The target is a bacterial YcfA family protein.

Target sequence: MSAKPGIFSGRELVKIFQKMGYEKVSQRGSHIKLRNNETESVIIIPDHKEVDRWTLKTILRQAEISENELGKYL

Starting minibinder: MTKKEKYLNQIIDIAAEMMRKYDDDDSLLLGVVDIVSDLPKGNGDKEEILERLKRLFKQAPGSDKGELVKKFKELVEKFLEED

Predicted complex (target, then binder):
Amino acid sequence: MSAKPGIFSGRELVKIFQKMGYEKVSQRGSHIKLRNNETESVIIIPDHKEVDRWTLKTILRQAEISENELGKYL
Amino acid sequence: MTKKEKYLNQIIDIAAEMMRKYDDDDSLLLGVVDIVSDLPKGNGDKEEILERLKRLFKQAPGSDKGELVKKFKELVEKFLEED
């Protein structure tokens, strides 16, 4: 099925982070900027069909969450 | 485990710190994300990446921001030197 962790499109990541309370605040080219209004954390997600592993790690560190925590919102 | 992977983890940590501290500097954030995205590809154009780093450093005036960009640049250079 589609529950493989670590292989996400940018659009899938946006939807996942929106479930966590992030809102889209701007987009510059293929880069979508999201902000969590409670924590004031900001992340940037590339709108690619496959977001590579290291870019995903950077996004998770910006959000201060683990891959395990990300998995709860799939 | 590998030296390249160790540097890449440190690069990611510094990148995240810059993004948290300077979240209103879109040029900085975009430049950092582009470099982080390109490094793991084993990619080819080391000279282009170094030129991007040079531009990023010039865009970051002021002591605190410049120091983080300098640290990011140093780590990326170490990553690129590892085969």
């Amino acid at each position: 099925m589609s529950a493989k962790p670590g292989i996400f499109s940018g659009r899938e990541l946006v939807k996942i982070f929106q479930k966590m309370g992030y809102e889209k605040v701007s987009q510059r080219g293929s880069h979508i900027k999201l902000r969590n209004n409670e924590t004031e954390s900001v992340i940037i997600i590339p709108d690619h069909k496959e977001v590579d592993r290291w870019t995903l790690k950077t996004i998770l560190r910006q959000a201060e969450i683990s891959e395990n925590e990300l998995g709860k919102y799939l | 485990m590998t030296k390249k992977e160790k540097y890449l983890n440190q690069i990611i940590d510094i990148a995240a710190e810059m993004m948290r501290k300077y979240d209103d500097d879109d040029s900085l954030l975009l430049g950092v994300v582009d470099i982080v995205s390109d490094l793991p590809k084993g990619n080819g154009d080391k000279e282009e990446i170094l030129e991007r780093l040079k531009r990023l450093f010039k865009q970051a005036p002021g002591s605190d921001k410049g120091e983080l960009v300098k640290k990011f640049k140093e780590l990326v250079e170490k990553f690129l030197e590892e085969d």

All structures and outcomes here are computed predictions, not laboratory measurements.

## Mutant 1: Asp26Leu

The binder change Asp26Leu weakens predicted affinity for the target. It replaces a charge on helix 2 with a hydrophobic side chain, but neither version docks reliably, so contacts can't tell us why. The starting design remains the parent, the best design so far and the base for the next mutant.

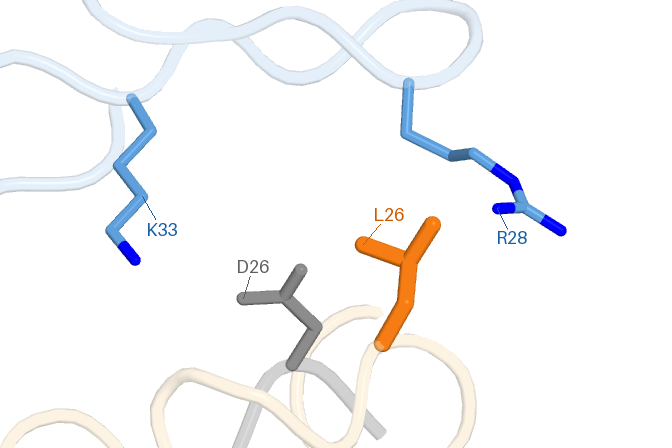
Asp26Leu with target Arg28 and Lys33, showing the old side chain in gray, the new one in orange and target residues in blue. In every panel, a dashed line is a polar contact in that particular model; the description keeps to bonds found in a majority of the models.

## Mutant 2: Glu5Ile/Arg20His/Asp34Val

In the Glu5Ile/Arg20His/Asp34Val mutant, modelled recognition of the target is poorer than in the parent. Three charged residues on helices 1 and 2 are replaced, and there is still no trustworthy pose to interpret. The changes are dropped.

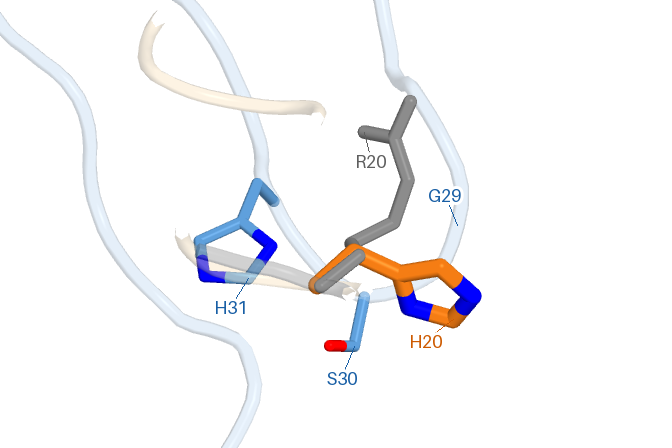
Arg20His with target Gly29, Ser30 and His31, the old binder overlaid on the new pose.

## Mutant 3: Ile12Val

The Ile12Val mutant is predicted to bind more strongly than the parent, and takes its place. A well-defined complex appears, with Val12 on helix 1 nestled against the target's helical residues Trp54, Lys57, Thr58 and Arg61. Valine is one carbon smaller than isoleucine, which may let the helices settle together.

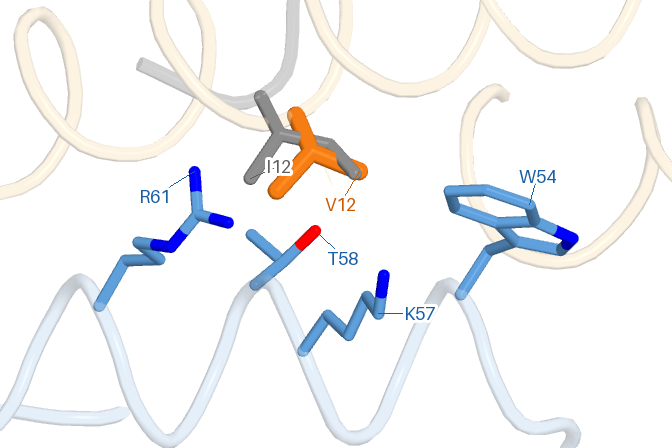
Ile12Val with target Trp54, Lys57, Thr58 and Arg61.

## Mutant 4: Pro40Ile

Pro40Ile is expected to make the binder far less potent at binding. The parent's Pro40, on helix 2, rests against target Trp54, whereas the mutant has no dependable pose. Proline's compact ring often stacks well on aromatics, and branched isoleucine may fit poorly here. Pro40 stays.

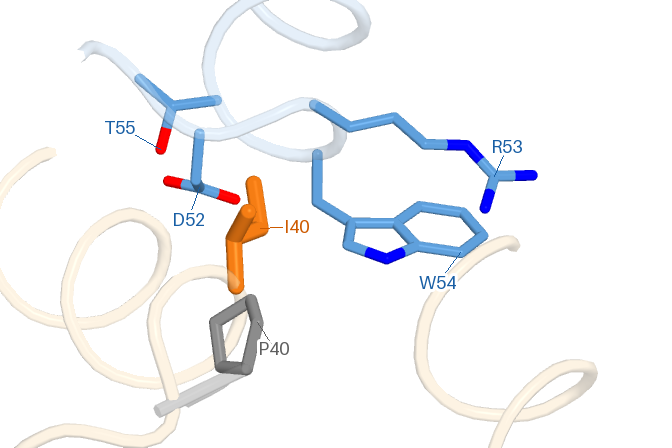
Pro40Ile overlaid on the parent's pose, with target Asp52, Arg53, Trp54 and Thr55.

## Mutant 5: Asn9Tyr/Met19Gln/Ser37Ile

With Asn9Tyr/Met19Gln/Ser37Ile in place, computed binding is weaker. In the parent, Asn9 meets target Trp54, Met19 lies against target Ile44 and Gln62, and Ser37 grazes target His48, Asp52 and Thr55. The mutant's placement is uncertain. Putting polar glutamine by a hydrophobic residue, or isoleucine by a polar patch, could hurt, but the effects can't be separated. The parent stands.

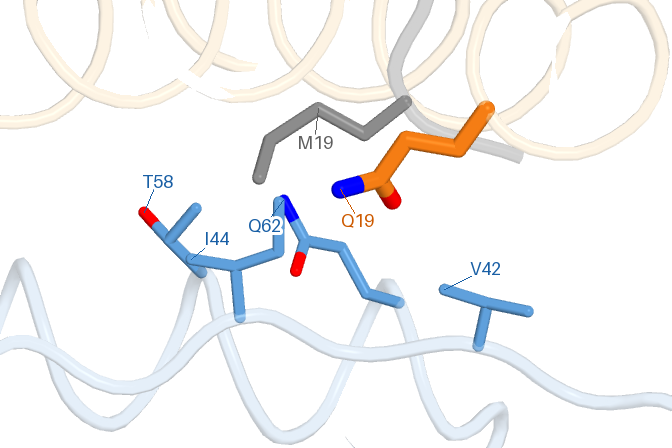
Met19Gln with target Val42, Ile44, Thr58 and Gln62.

## Mutant 6: Glu5Ser/Asp26Ala/Leu30Phe

For Glu5Ser/Asp26Ala/Leu30Phe, predicted binding strength shrinks sharply. The parent's Glu5 brushes target Arg53 and Trp54, Asp26 forms a salt bridge with target Lys33, and Leu30 leans on target His31. The mutant no longer docks convincingly, perhaps because of the missing charge pair or phenylalanine's bulk, and is set aside.

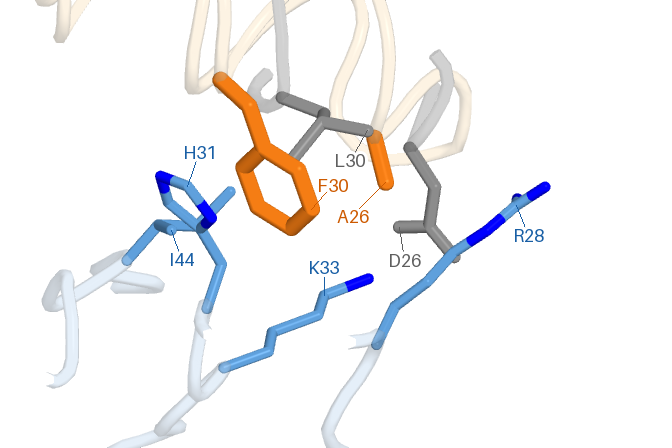
Leu30Phe and Asp26Ala with target Arg28, His31, Lys33 and Ile44.

## Mutant 7: Leu8Met

Leu8Met greatly improves predicted affinity. Both side chains sit on helix 1 against target Trp54, so the contacts alone don't explain the gain. Methionine is unbranched and flexible, with a polarizable sulfur, and may mold better to the indole ring. Met8 joins Val12 in the parent.

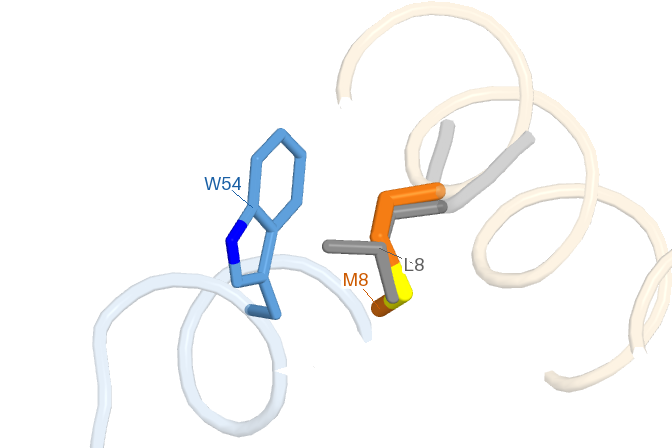
Leu8Met with target Trp54.

## Mutant 8: Val12His

In the Val12His mutant, computed recognition of the target is far poorer, and the pose becomes unreliable. Valine fits among target Trp54, Lys57, Thr58 and Arg61, where a larger, polar ring probably lacks room. Isoleucine's weaker showing also suggests a tight space. Val12 is retained.

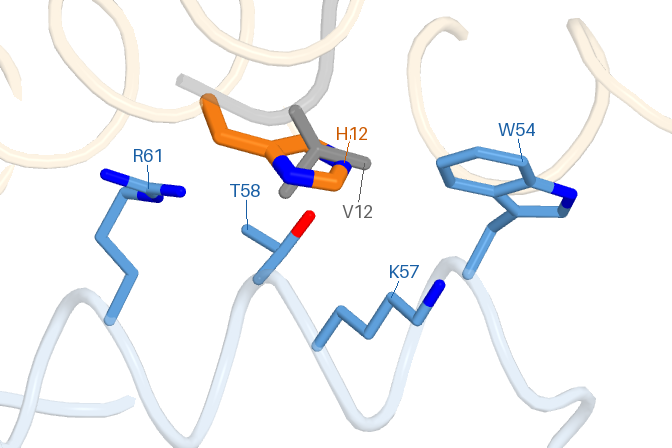
Val12His with target Trp54, Lys57, Thr58 and Arg61.

## Mutant 9: Asn9His/Leu30Ile

The Asn9His/Leu30Ile mutant is modelled to bind much more strongly than the parent. His9 still touches target Trp54 but lacks asparagine's hydrogen bond to target Lys57. Ile30, like leucine, lies on the target's strand residues Arg28 and His31.

Elsewhere, binder Ser37 gains a hydrogen bond to target Thr55, while binder Met19 and Val33 lose contact with target Ile44 and His31, respectively. The binder may be settling into a better fit, though neither change can claim the credit alone. Both carry forward.

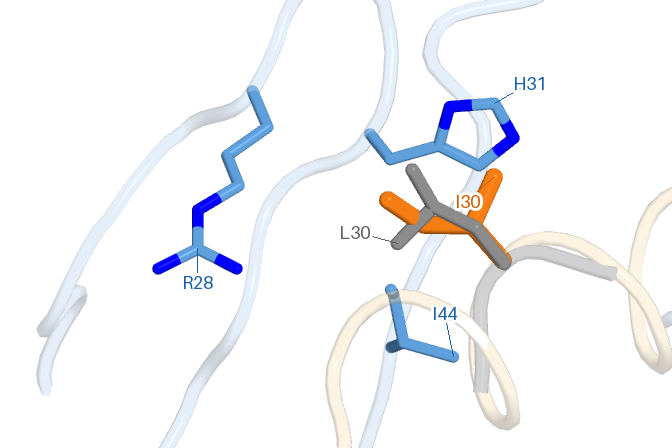
Leu30Ile with target Arg28, His31 and Ile44.

## Mutant 10: Ala16Glu

Ala16Glu is predicted to leave the binder much less potent at binding. On helix 1, both residues contact target Arg61, but glutamate forms no salt bridge with it. Binder Arg20 loses its packing against target Gln62 and Glu64, and binder Ser37 its hydrogen bond to target Thr55. The longer side chain may wedge the surfaces apart. Ala16 stays.

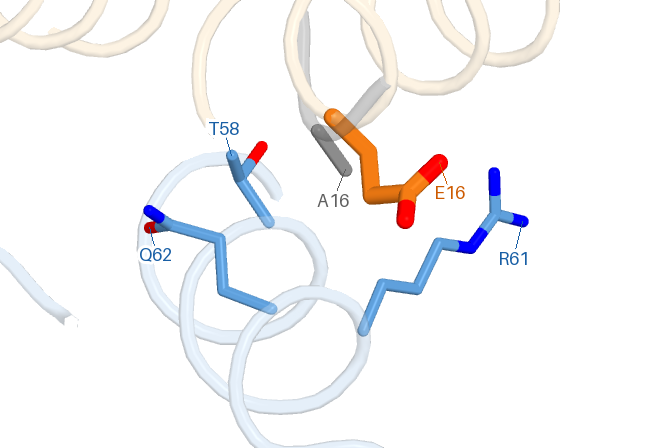
Ala16Glu with target Thr58, Arg61 and Gln62.

## Mutant 11: Asp13Asn/Leu29Glu/Val36Pro

With Asp13Asn/Leu29Glu/Val36Pro in place, modelled binding is far weaker, and no reliable complex emerges. The parent's Asp13 pairs with target Arg61, Leu29 covers target Ile44, and Val36 meets target Trp54. Each change is suspect: one neutralizes a salt bridge partner, one puts charge on a hydrophobic surface, and one inserts proline into helix 2. None is kept.

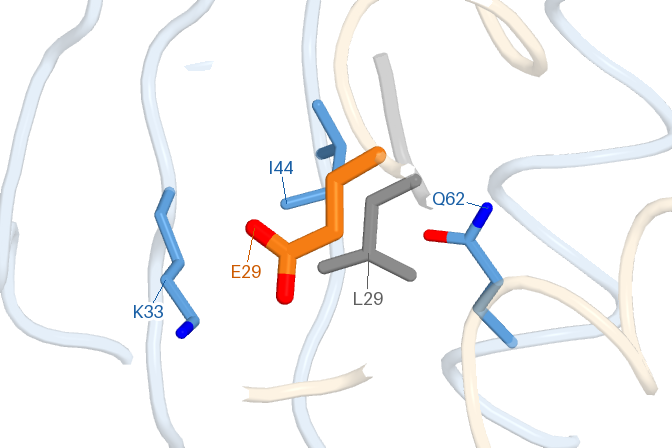
Leu29Glu with target Lys33, Ile44 and Gln62.

## Mutant 12: Val33Met/Asp34Ser/Ser37Glu

For Val33Met/Asp34Ser/Ser37Glu, computed binding strength grows. On helix 2, Val33 reaches only target Ile44, whereas Met33 also reaches His31 and Thr58. Ser34 gives up aspartate's hydrogen bond to target His31. Glu37 trades serine's bond to target Thr55 for bonds to His31 and His48, and lies along target Pro46 and Thr55.

Binder Met19 also regains target Ile44, while binder Val36 eases off target Trp54. Longer side chains at 33 and 37 plausibly span the gap better, though no change is tested alone. All three enter the parent.

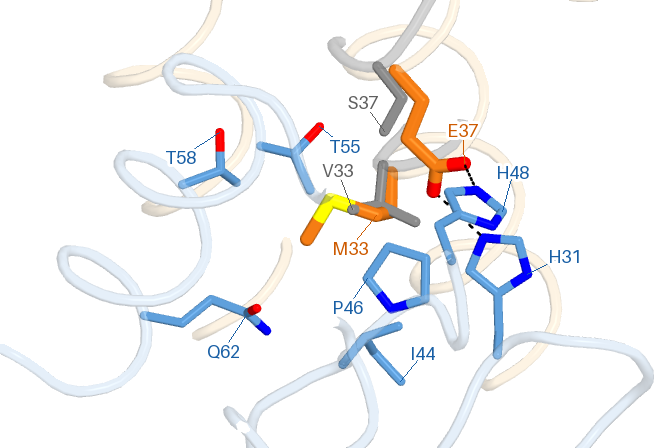
Val33Met and Ser37Glu with target His31, Ile44, Pro46, His48, Thr55 and Thr58.

## Mutant 13: Arg20Leu/Glu37Asp

Arg20Leu/Glu37Asp greatly weakens predicted affinity. Leu20 still touches target Gln62, but loses arginine's contact with target Glu64 and its hydrogen bond to the target's Arg61 backbone. Asp37 bonds to target His48 and Thr55, but no longer reaches His31 or Pro46. Lost reach at either site may be responsible, and the parent is unchanged.

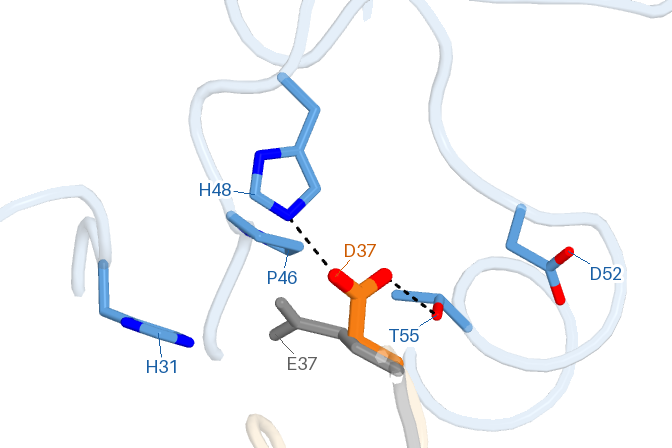
Glu37Asp with target His31, Pro46, His48, Asp52 and Thr55.

## Mutant 14: Val36Ile

In the Val36Ile mutant, predicted recognition is about equal to the parent's. Valine only skims target Trp54, Thr55 and Thr58, while isoleucine presses on Trp54. However, binder Val12 loses its packing with Trp54, and binder Glu37 with Thr55, so gains and losses may cancel. Val36 stays.

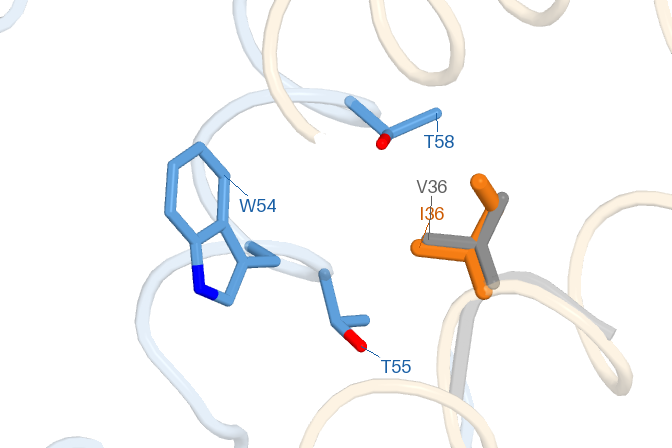
Val36Ile with target Trp54, Thr55 and Thr58.

## Mutant 15: Glu5Gln/Met8Glu/Asp23Phe

The Glu5Gln/Met8Glu/Asp23Phe mutant is expected to bind far less strongly than the parent. Gln5 loses glutamate's salt bridge to target Arg53, and Glu8 places a charge against target Trp54, which binder His9 no longer contacts. In a binder loop, Phe23 keeps the backbone hydrogen bond to target Lys33 and the contact with Val42, and adds target Arg35. The damage around helix 1 probably outweighs the new contacts here and on helix 2. The mutant is dropped.

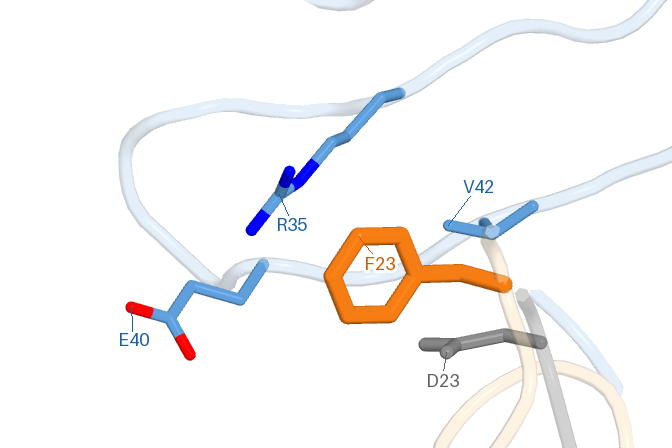
Asp23Phe with target Arg35, Glu40 and Val42.

## Mutant 16: Val36Ile/Pro40Ala/Ser63Pro

Val36Ile/Pro40Ala/Ser63Pro is predicted to leave binding about as potent as the parent's. Ile36 only grazes the target, as valine does, and binder loop position 63 makes no lasting contact either way. Ala40 keeps proline's contact with target Trp54 and adds Asp52, while binder Val12 slips off Trp54. Alongside Pro40Ile, this suggests that compactness matters more at 40 than the ring itself. The parent is kept.

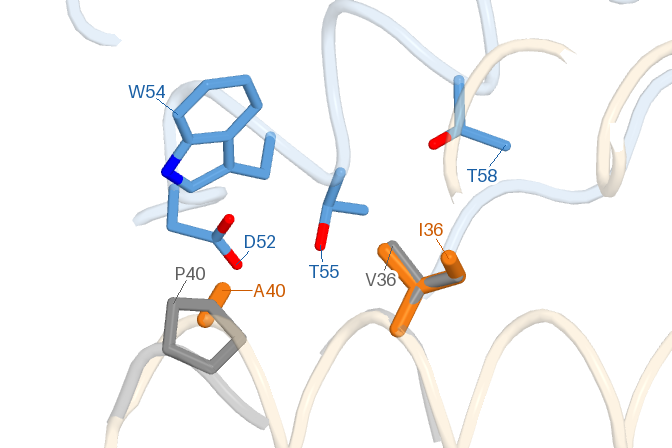
Pro40Ala and Val36Ile with target Asp52, Trp54, Thr55 and Thr58.

## What the target wants

The best design is mutant 12, with a confidently modelled interface and far stronger predicted binding than the start. It carries Leu8Met/Asn9His/Ile12Val/Leu30Ile/Val33Met/Asp34Ser/Ser37Glu.

Final sequence: MTKKEKYMHQIVDIAAEMMRKYDDDDSLLIGVMSIVEDLPKGNGDKEEILERLKRLFKQAPGSDKGELVKKFKELVEKFLEED

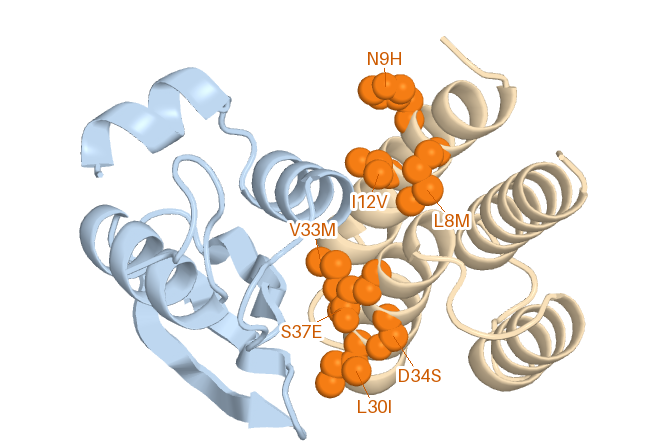
The final complex, with the target pale blue, the binder pale orange and side chains that differ from the start as orange spheres.

The predictions favor surrounding target Trp54 with the binder's flexible Met8, His9, small Val12 and a compact residue at 40, while Ala16 leaves room for target Arg61. Over the target's strands, they favor hydrophobic side chains at binder positions 19, 29, 30 and 33, covering target Ile44 and His31.

Around that core, the favored design pairs its acidic Glu5, Asp13 and Asp26 with target Arg53, Arg61 and Lys33, respectively. Long polar side chains supply hydrogen bonds, from binder Arg20 to the target's backbone and from binder Glu37 to target His31 and His48. The preferences at 9, over the strands and at these polar sites rest on combined changes, so each is less certain.

The predictions argue against extra bulk at binder positions 12, 16 and 40 and, more tentatively, against charge at 8 or 29, proline at 36, removing the salt bridges, or shortening the side chains at 20 and 37.